Case Study: A Nanobody on the Tryptophan-Histidine Surface of a Rieske Domain

The surface covered here is a patch of target loops edged by two strand residues. It mixes an exposed tryptophan and methionine with histidines, a proline, small residues and a few acids. The target is a bacterial Rieske domain-containing protein; Rieske domains typically hold an iron-sulfur cluster through cysteines and histidines. The binder is a nanobody, numbered sequentially along its chain. Every structure and outcome below is computed by a predictive model, and none has been tested in the laboratory.

Target sequence: MSTETSQTIRLASVKDIPEGEGREYRVGDLFVAIFRDQGEYYAIEDYCPHAGAPLNDGPVSQGAVTCMWHGWKFSLRDGSCMNIPRGFPVRTFPLKIEGEDIYVTLPTGDAPVNDMNQES

Starting nanobody: QVQLVESGGGLVQAGDSLRLSCAASGRTSSIRLMGWFRQAPGKERERVASIKVADGSTDYADSVKGRFTISRDNAKRTLYLQMNTLKPEDTAVYYCAAVTSLLKTYWGQGTQVTVSS

Here is the predicted structure of the unmutated complex.
């Protein structure tokens, strides 16, 4: 029986993420962005599927982040691409807040990235 | 760790041309995407042009299409922006940016371009 495992880890304090901004975090091979928009927090994969640019530094508005490289816009709630026909979505991750601590549930079944000379 | 250093900015008149350079050093073999951004006073930083390292494909902001050309010299690890038919609206600090395979974005210090009417 194959199992996909997950872990829930503290990535940030609520104070680390100002309103309307995102912050990047790396857990093994996984790149996570946490955003704050209108008082709510969201965790998504920090990887725009168009050209591989990070999303954490893109503008945030009305529940969405826009990749600053080519303008693909993604829902923070469900990761769907909102402005490109048939655009690929980004992964979202479960997030909860306990006190001031932000916990995110991340998959643990992904293979780790090897060193640069083994990536071909 | 990637370092980016821009050069070639200056004061020019409308209609002039200018060529910006961005010298990359450090772990440059990990760079997968490069581009030019600009920021005018009181405005948000905006993308001007980009180039994917793997296939050389380029993309331009609508405001600069047909006037600006991005190019890259792999041997010299240098990114260029040829800016033709400059307008006062092009006045900004221009930044070189690069994204690596570790999804890190590196920025240069910026170079000022001022286009007088």
């Amino acid at each position: 029986m194959s199992t996909e495992t997950s872990q829930t880890i503290r990535l940030a304090s609520v104070k680390d993420i100002p309103e309307g901004e995102g912050r990047e975090y790396r857990v093994g091979d996984l790149f996570v962005a946490i955003f704050r928009d209108q008082g709510e927090y969201y965790a998504i994969e920090d990887y725009c599927p168009h050209a591989g640019a990070p999303l954490n530094d893109g503008p945030v508005s009305q529940g969405a982040v826009t990749c600053m490289w080519h303008g693909w816009k993604f829902s923070l709630r469900d990761g769907s691409c909102m402005n490109i026909p048939r655009g690929f979505p980004v992964r979202t991750f479960p997030l909860k807040i306990e006190g001031e601590d932000i916990y995110v549930t991340l998959p643990t079944g992904d293979a780790p990235v090897n060193d640069m000379n083994q990536e071909s | 760790q990637v370092q980016l250093v821009e050069s070639g900015g200056g004061l020019v008149q409308a209609g002039d041309s200018l060529r910006l350079s961005c010298a990359a050093s450090g772990r440059t073999s990990s760079i997968r995407l490069m581009g030019w951004f600009r920021q005018a006073p009181g405005k948000e930083r905006e993308r001007v042009a980009s180039i994917k390292v793997a296939d050389g494909s380029t993309d331009y902001a609508d405001s600069v299409k047909g006037r600006f050309t991005i190019s890259r010299d792999n041997a010299k690890r240098t990114l260029y922006l040829q800016m033709n038919t400059l307008k006062p609206e092009d006045t900004a600090v221009y930044y070189c940016a690069a994204v690596t395979s570790l999804l890190k974005t590196y920025w240069g210090q910026g170079t000022q371009v001022t286009v007088s009417s």

At the center of the patch is the target's Trp69, which in the starting model is touched by binder residues Leu33, Phe37, Arg47, Ser50, Ala97 and Val99. Ser50 also hydrogen-bonds to target His70, beside which lies binder Asp59. At the edge, binder Arg32 hydrogen-bonds to target Tyr47, Leu103 covers target Phe31 and Tyr47, and Lys104 forms a salt bridge with target Glu24. The starting design is the first parent.

1. The first variant carries K104H, in CDR3. It is predicted to bind worse than the parent, which is retained. Lysine pairs with target Glu24 across a salt bridge, whereas the histidine variant has no reliably modelled placement. A likely reason is charge: histidine is mostly neutral at ordinary pH and answers an acid less strongly.

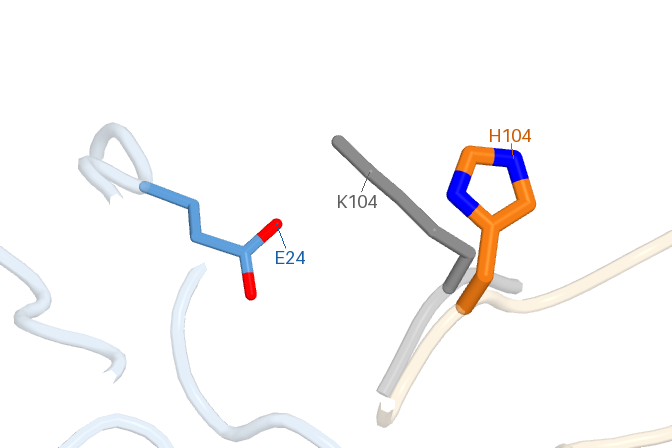
Close-up of K104H, with the old side chain gray, the new one orange and target Glu24 blue. These views use one predicted model apiece and draw its polar contacts as dashes; some don't hold up in repeat predictions, and the text doesn't count them.

2. D59Y replaces an acid in CDR2 with a large aromatic. The variant is inferior by the score, and the parent stays. Both Asp59 and Tyr59 rest against target His70, so the listed contacts do not explain the loss. Perhaps the acid's charge suits the histidine better than the added bulk does.

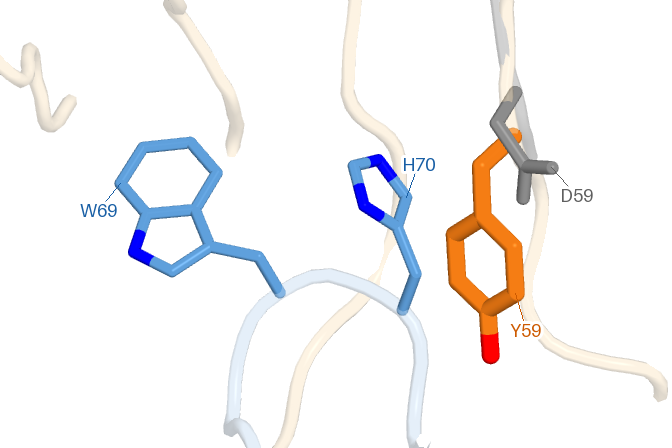
Close-up of D59Y beside target Trp69 and His70.

3. Two substitutions arrive together, R32I in CDR1 and L103P in CDR3. The pair is predicted to improve binding and becomes the new parent. Arg32 gives up its hydrogen bond to target Tyr47, and Ile32 only grazes Ala51 and Gly52. Pro103 keeps hold of target Phe31 and exchanges Tyr47 for Pro54, while binder Val99 gains Ala53 and Lys52 loses Ala51. Greater nonpolar contact around Pro54 may help, but the two substitutions are not separated, so neither earns the credit.

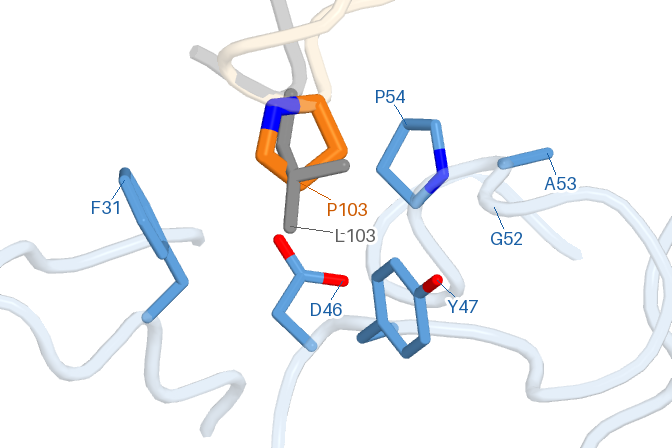
Close-up of L103P with target Phe31, Asp46, Tyr47, Gly52, Ala53 and Pro54.

4. P103M puts a long, flexible side chain where the new proline sits. By the score it is level with the parent, which is kept. Met103 touches target Phe31 and Pro54 as the proline does and adds Tyr47, while binder Lys52 regains Ala51. The extra contacts bring no predicted gain; both side chains are nonpolar, which may be what this spot chiefly asks for.

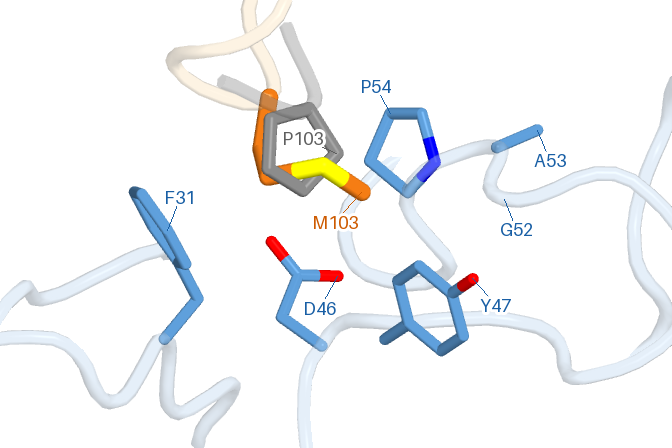
Close-up of P103M with target Phe31, Asp46, Tyr47, Gly52, Ala53 and Pro54.

5. S50M, in CDR2, trades a small polar residue for a long nonpolar one. It is predicted to impair binding, so the parent is unchanged. Ser50 touches target Trp69 and hydrogen-bonds to His70; Met50 lies against both but makes no hydrogen bond, even as binder Leu33 gains Ala51. Methionine's length may fit poorly in this central position.

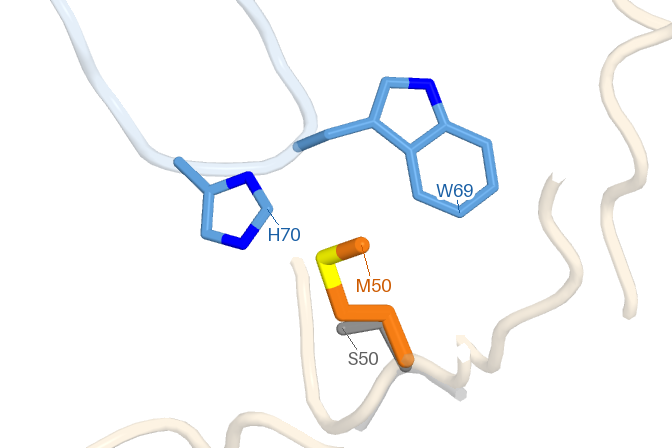
Close-up of S50M with target Trp69 and His70.

6. A97L enlarges a small CDR3 residue that faces target Trp69. The variant is far inferior by the score, and the parent remains. Ala97 lies directly against the tryptophan, while Leu97 cannot be placed with confidence. The plainest inference is size: there may be too little room here for a larger side chain.

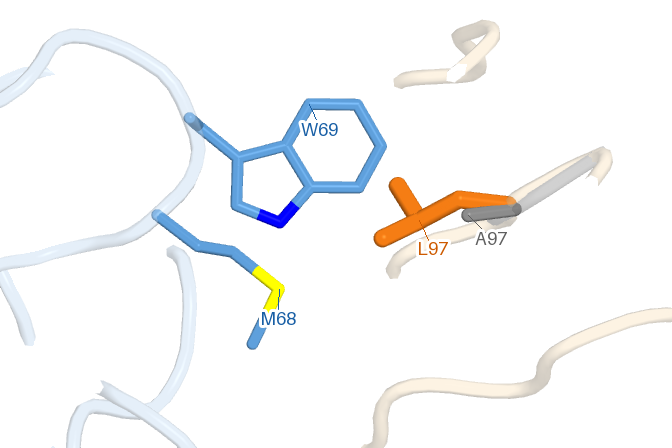
Close-up of A97L, laid onto the earlier design's pose, with target Met68 and Trp69.

7. S50V returns to the CDR2 position of the fifth variant with a compact, branched side chain. It is superior by the score and replaces the parent. Val50 gives up serine's hydrogen bond to target His70 but packs against both Trp69 and His70, and binder Leu33 gains Ala51. These are the same listed contacts that Met50 makes, so they cannot by themselves account for the gain; valine's smaller size is a plausible difference.

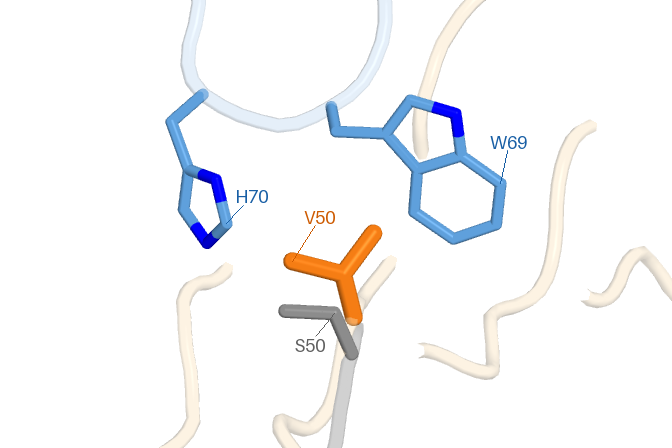
Close-up of S50V with target Trp69 and His70.

8. L33V/V50A trims two neighboring nonpolar residues, one in CDR1 and one in CDR2. The double variant is predicted to bind far worse, and the parent holds. Leu33 covers target Ala51 and Trp69, and Val50 covers Trp69 and His70; neither replacement has a dependable modelled position. Lost nonpolar bulk over the tryptophan is a reasonable suspicion, though the share of each substitution is unknown.

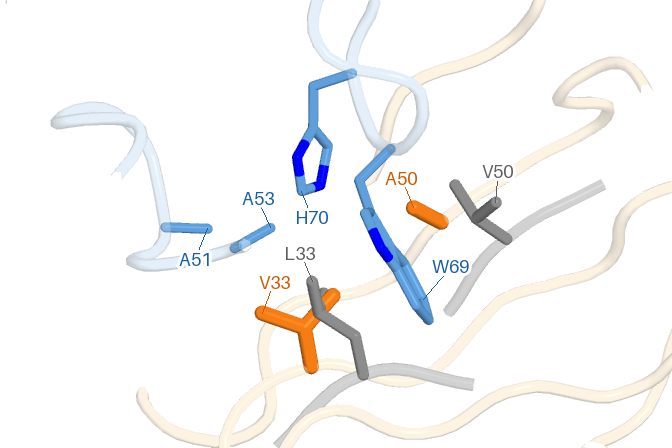
Close-up of L33V/V50A with target Ala51, Ala53, Trp69 and His70.

9. G35W/T105H introduces a large aromatic in CDR1 and an imidazole in CDR3. Binding is predicted to be severely impaired, leaving the parent in place. Gly35 makes slight contact with target Trp69, and Thr105 lightly meets Pro54, Asp57 and Trp69; neither new side chain is confidently placed. Replacing glycine with tryptophan adds a great deal of bulk, a possible cause, but the pair does not reveal which change does the harm.

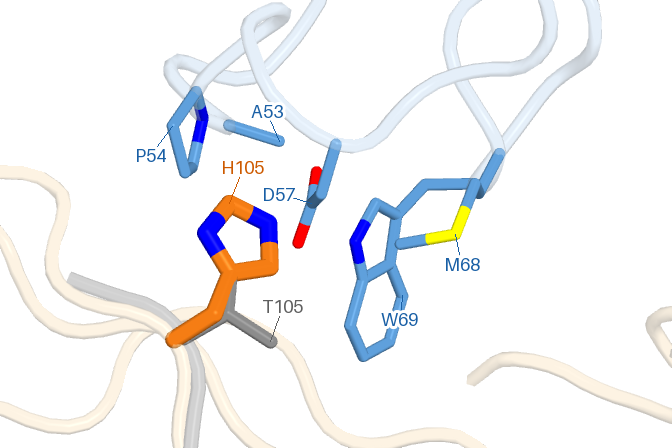
Close-up of T105H, laid onto the earlier design's pose, with target Ala53, Pro54, Asp57, Met68 and Trp69.

10. A97I tests a branched side chain at the CDR3 position that faces target Trp69. It is much worse by the score, and the parent continues. As with Leu97, the contact made by Ala97 gives way to a side chain without a trustworthy placement. Two different larger nonpolar residues now fare badly here, which supports a limit on size.

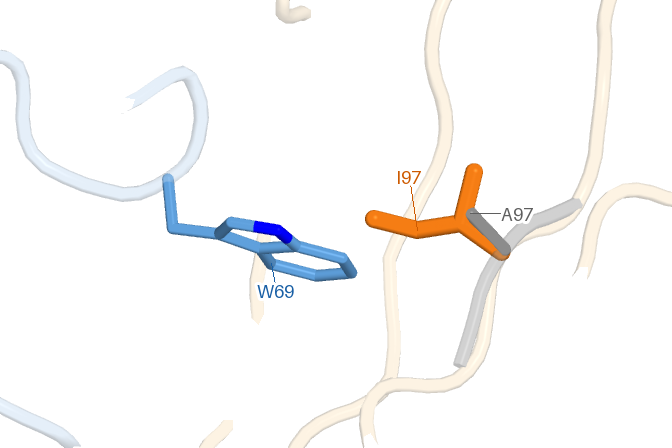
Close-up of A97I, laid onto the earlier design's pose, with target Trp69.

11. T105R places a long, positively charged side chain near target Asp57. The variant is predicted to bind far worse, so the parent stands. Arg105 packs against target Pro54 but forms no listed salt bridge with the aspartate. Binder Val99 and Pro103 both lose Pro54, and Lys104 leaves Glu24 to lie near the target's like-charged Arg26. The bulky arginine may be disturbing its neighbors.

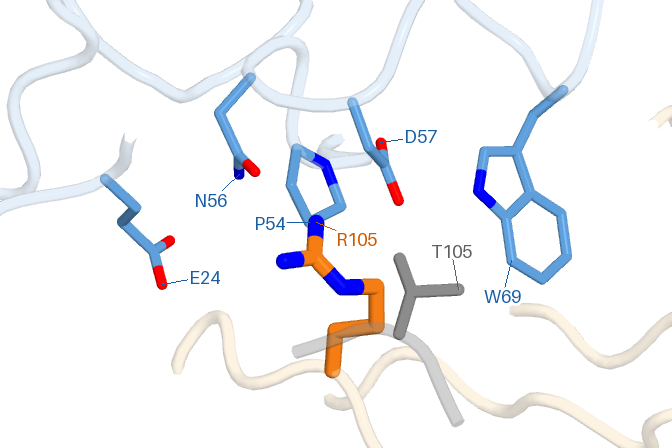
Close-up of T105R with target Glu24, Pro54, Asn56, Asp57 and Trp69.

12. T105K offers a positive charge at the same place on a different side chain. It too is far inferior by the score, and the parent is not replaced. Lys105 does form a salt bridge with target Asp57 and packs on Pro54 and Trp69. Yet Pro103 loses Pro54, and Lys104 loses its salt bridge with Glu24. The new charge pair apparently does not repay what the longer side chain costs nearby.

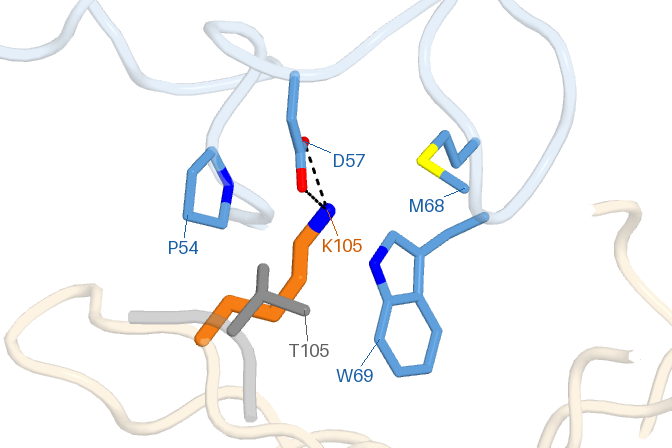
Close-up of T105K with target Pro54, Asp57, Met68 and Trp69.

13. L33I/A98M reshapes a CDR1 residue and enlarges a CDR3 one. Together they are predicted to impair binding greatly, and the parent is retained. Ile33 keeps target Ala51 and Trp69 and adds Ala53, while residue 98 only skims Trp69 before and after. The recorded loss is elsewhere, in the salt bridge from Lys104 to target Glu24. Methionine's added size might contribute, but the contacts cannot assign the blame.

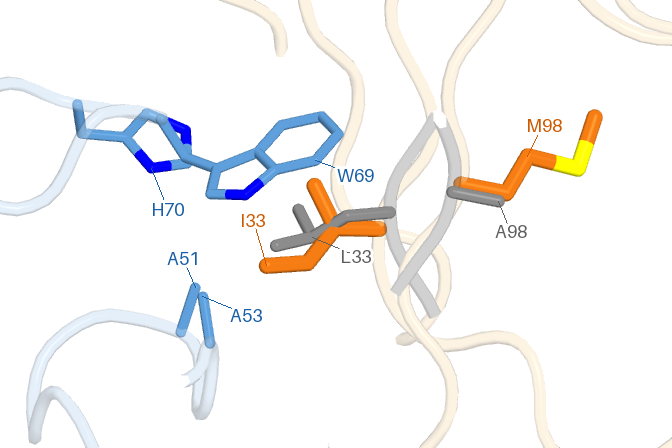
Close-up of L33I/A98M with target Ala51, Ala53, Trp69 and His70.

14. L102P sets a second proline beside Pro103 in CDR3. This variant is predicted to bind better and becomes the parent. Leu102 has only light contact with target Arg26 and Phe31, whereas Pro102 packs firmly on Phe31. A rigid nonpolar residue against an aromatic one is a plausible source of the gain.

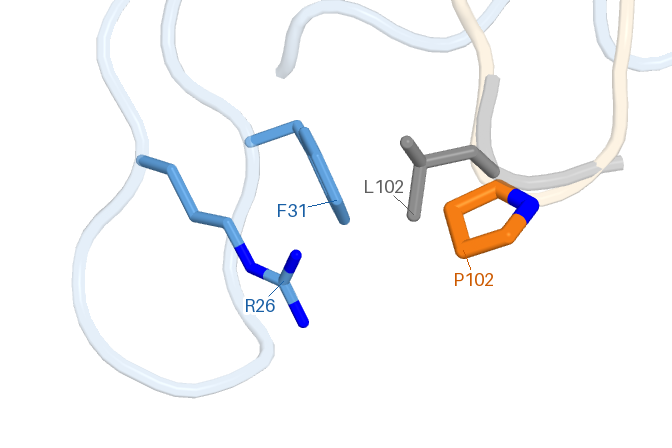
Close-up of L102P with target Arg26 and Phe31.

15. K104H, the first substitution, is tried again in this altered setting. It is once more inferior by the score, and the parent is kept. This time His104 is placed and hydrogen-bonds to target Glu24, but that replaces a salt bridge. Binder Ile32 also loses Gly52, and Lys52 its hydrogen bond to His50. Weaker charge pairing again fits the result.

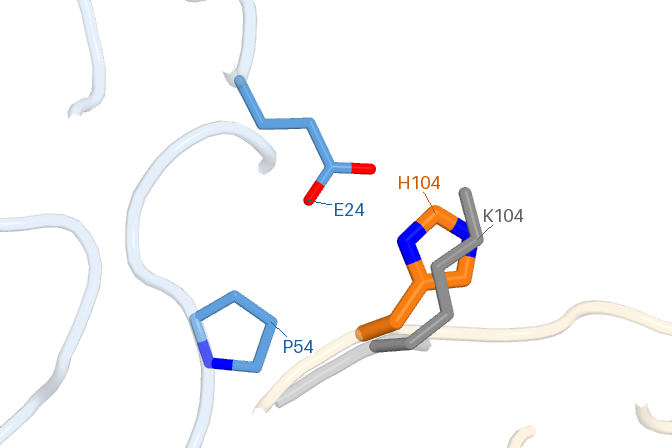
Close-up of K104H in the later parent, with target Glu24 and Pro54.

16. T105V swaps a hydroxyl-bearing side chain for a nonpolar one of similar size. Predicted binding is far worse, and the parent persists. In this parent Thr105 hydrogen-bonds to target Asp57; Val105 packs on Pro54 instead. Binder Lys52 loses His70 and Lys104 loses Glu24, though Arg47 gains packing on Trp69. Since size barely changes, the missing hydroxyl is a likely factor.

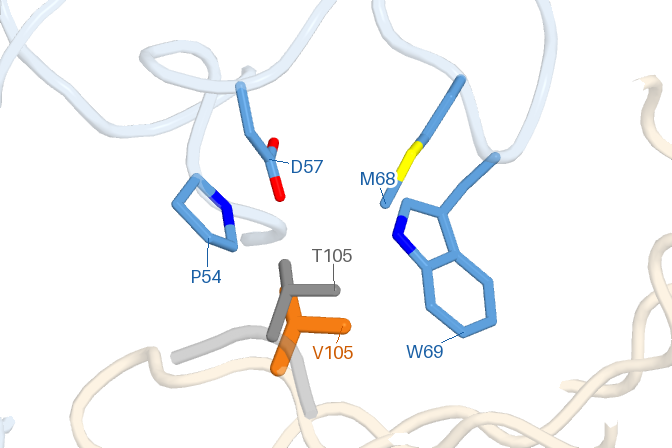
Close-up of T105V with target Pro54, Asp57, Met68 and Trp69.

17. T105S keeps the hydroxyl and removes a methyl group. It scores about the same as the parent, which is not displaced. Ser105 preserves the hydrogen bond to target Asp57, although Ile32 loses Gly52 and Lys52 loses both His50 and His70. The retained hydroxyl may explain why so little changes.

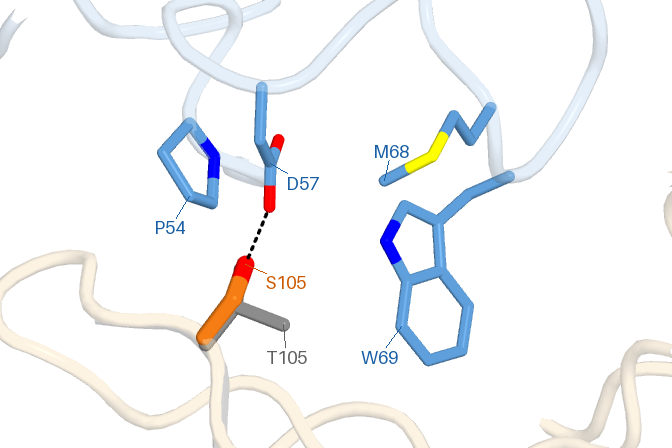
Close-up of T105S with target Pro54, Asp57, Met68 and Trp69.

The best design overall is the fourteenth variant, which carries R32I, L103P, S50V and L102P and is predicted to bind far better than the starting nanobody.

Final nanobody: QVQLVESGGGLVQAGDSLRLSCAASGRTSSIILMGWFRQAPGKERERVAVIKVADGSTDYADSVKGRFTISRDNAKRTLYLQMNTLKPEDTAVYYCAAVTSPPKTYWGQGTQVTVSS

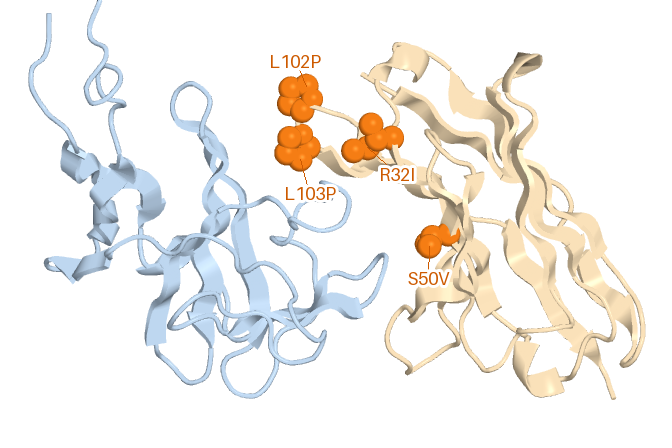
The whole final complex, with the target pale blue, the binder pale orange and the side chains that differ from the start shown as orange spheres.

What this target wants, as far as the predictions go, is a closely fitted nonpolar center with polar anchors at its edge. Around target Trp69 and His70, they favor a compact valine at position 50 over serine, and serine over methionine. Position 97 should stay small, since leucine and isoleucine both fail badly. Leucine at 33 is the safer choice, although its replacements were tested only alongside other changes. Near target Phe31 and Pro54, nonpolar residues suit position 103, where proline and methionine score alike, and proline is favored over leucine at 102. The benefit of isoleucine at 32 remains unseparated from that of Pro103.

At the edge, lysine at 104 is preferred for target Glu24, with histidine poorer in both settings. Position 105 calls for a small hydroxyl-bearing side chain facing target Asp57: threonine and serine are near equals, while valine, arginine and lysine are much worse. Aspartate at 59 is favored over tyrosine. The broader caution is to avoid bulk at tight positions, and not to assume that a new contact, even a salt bridge, will make up for disturbed neighbors.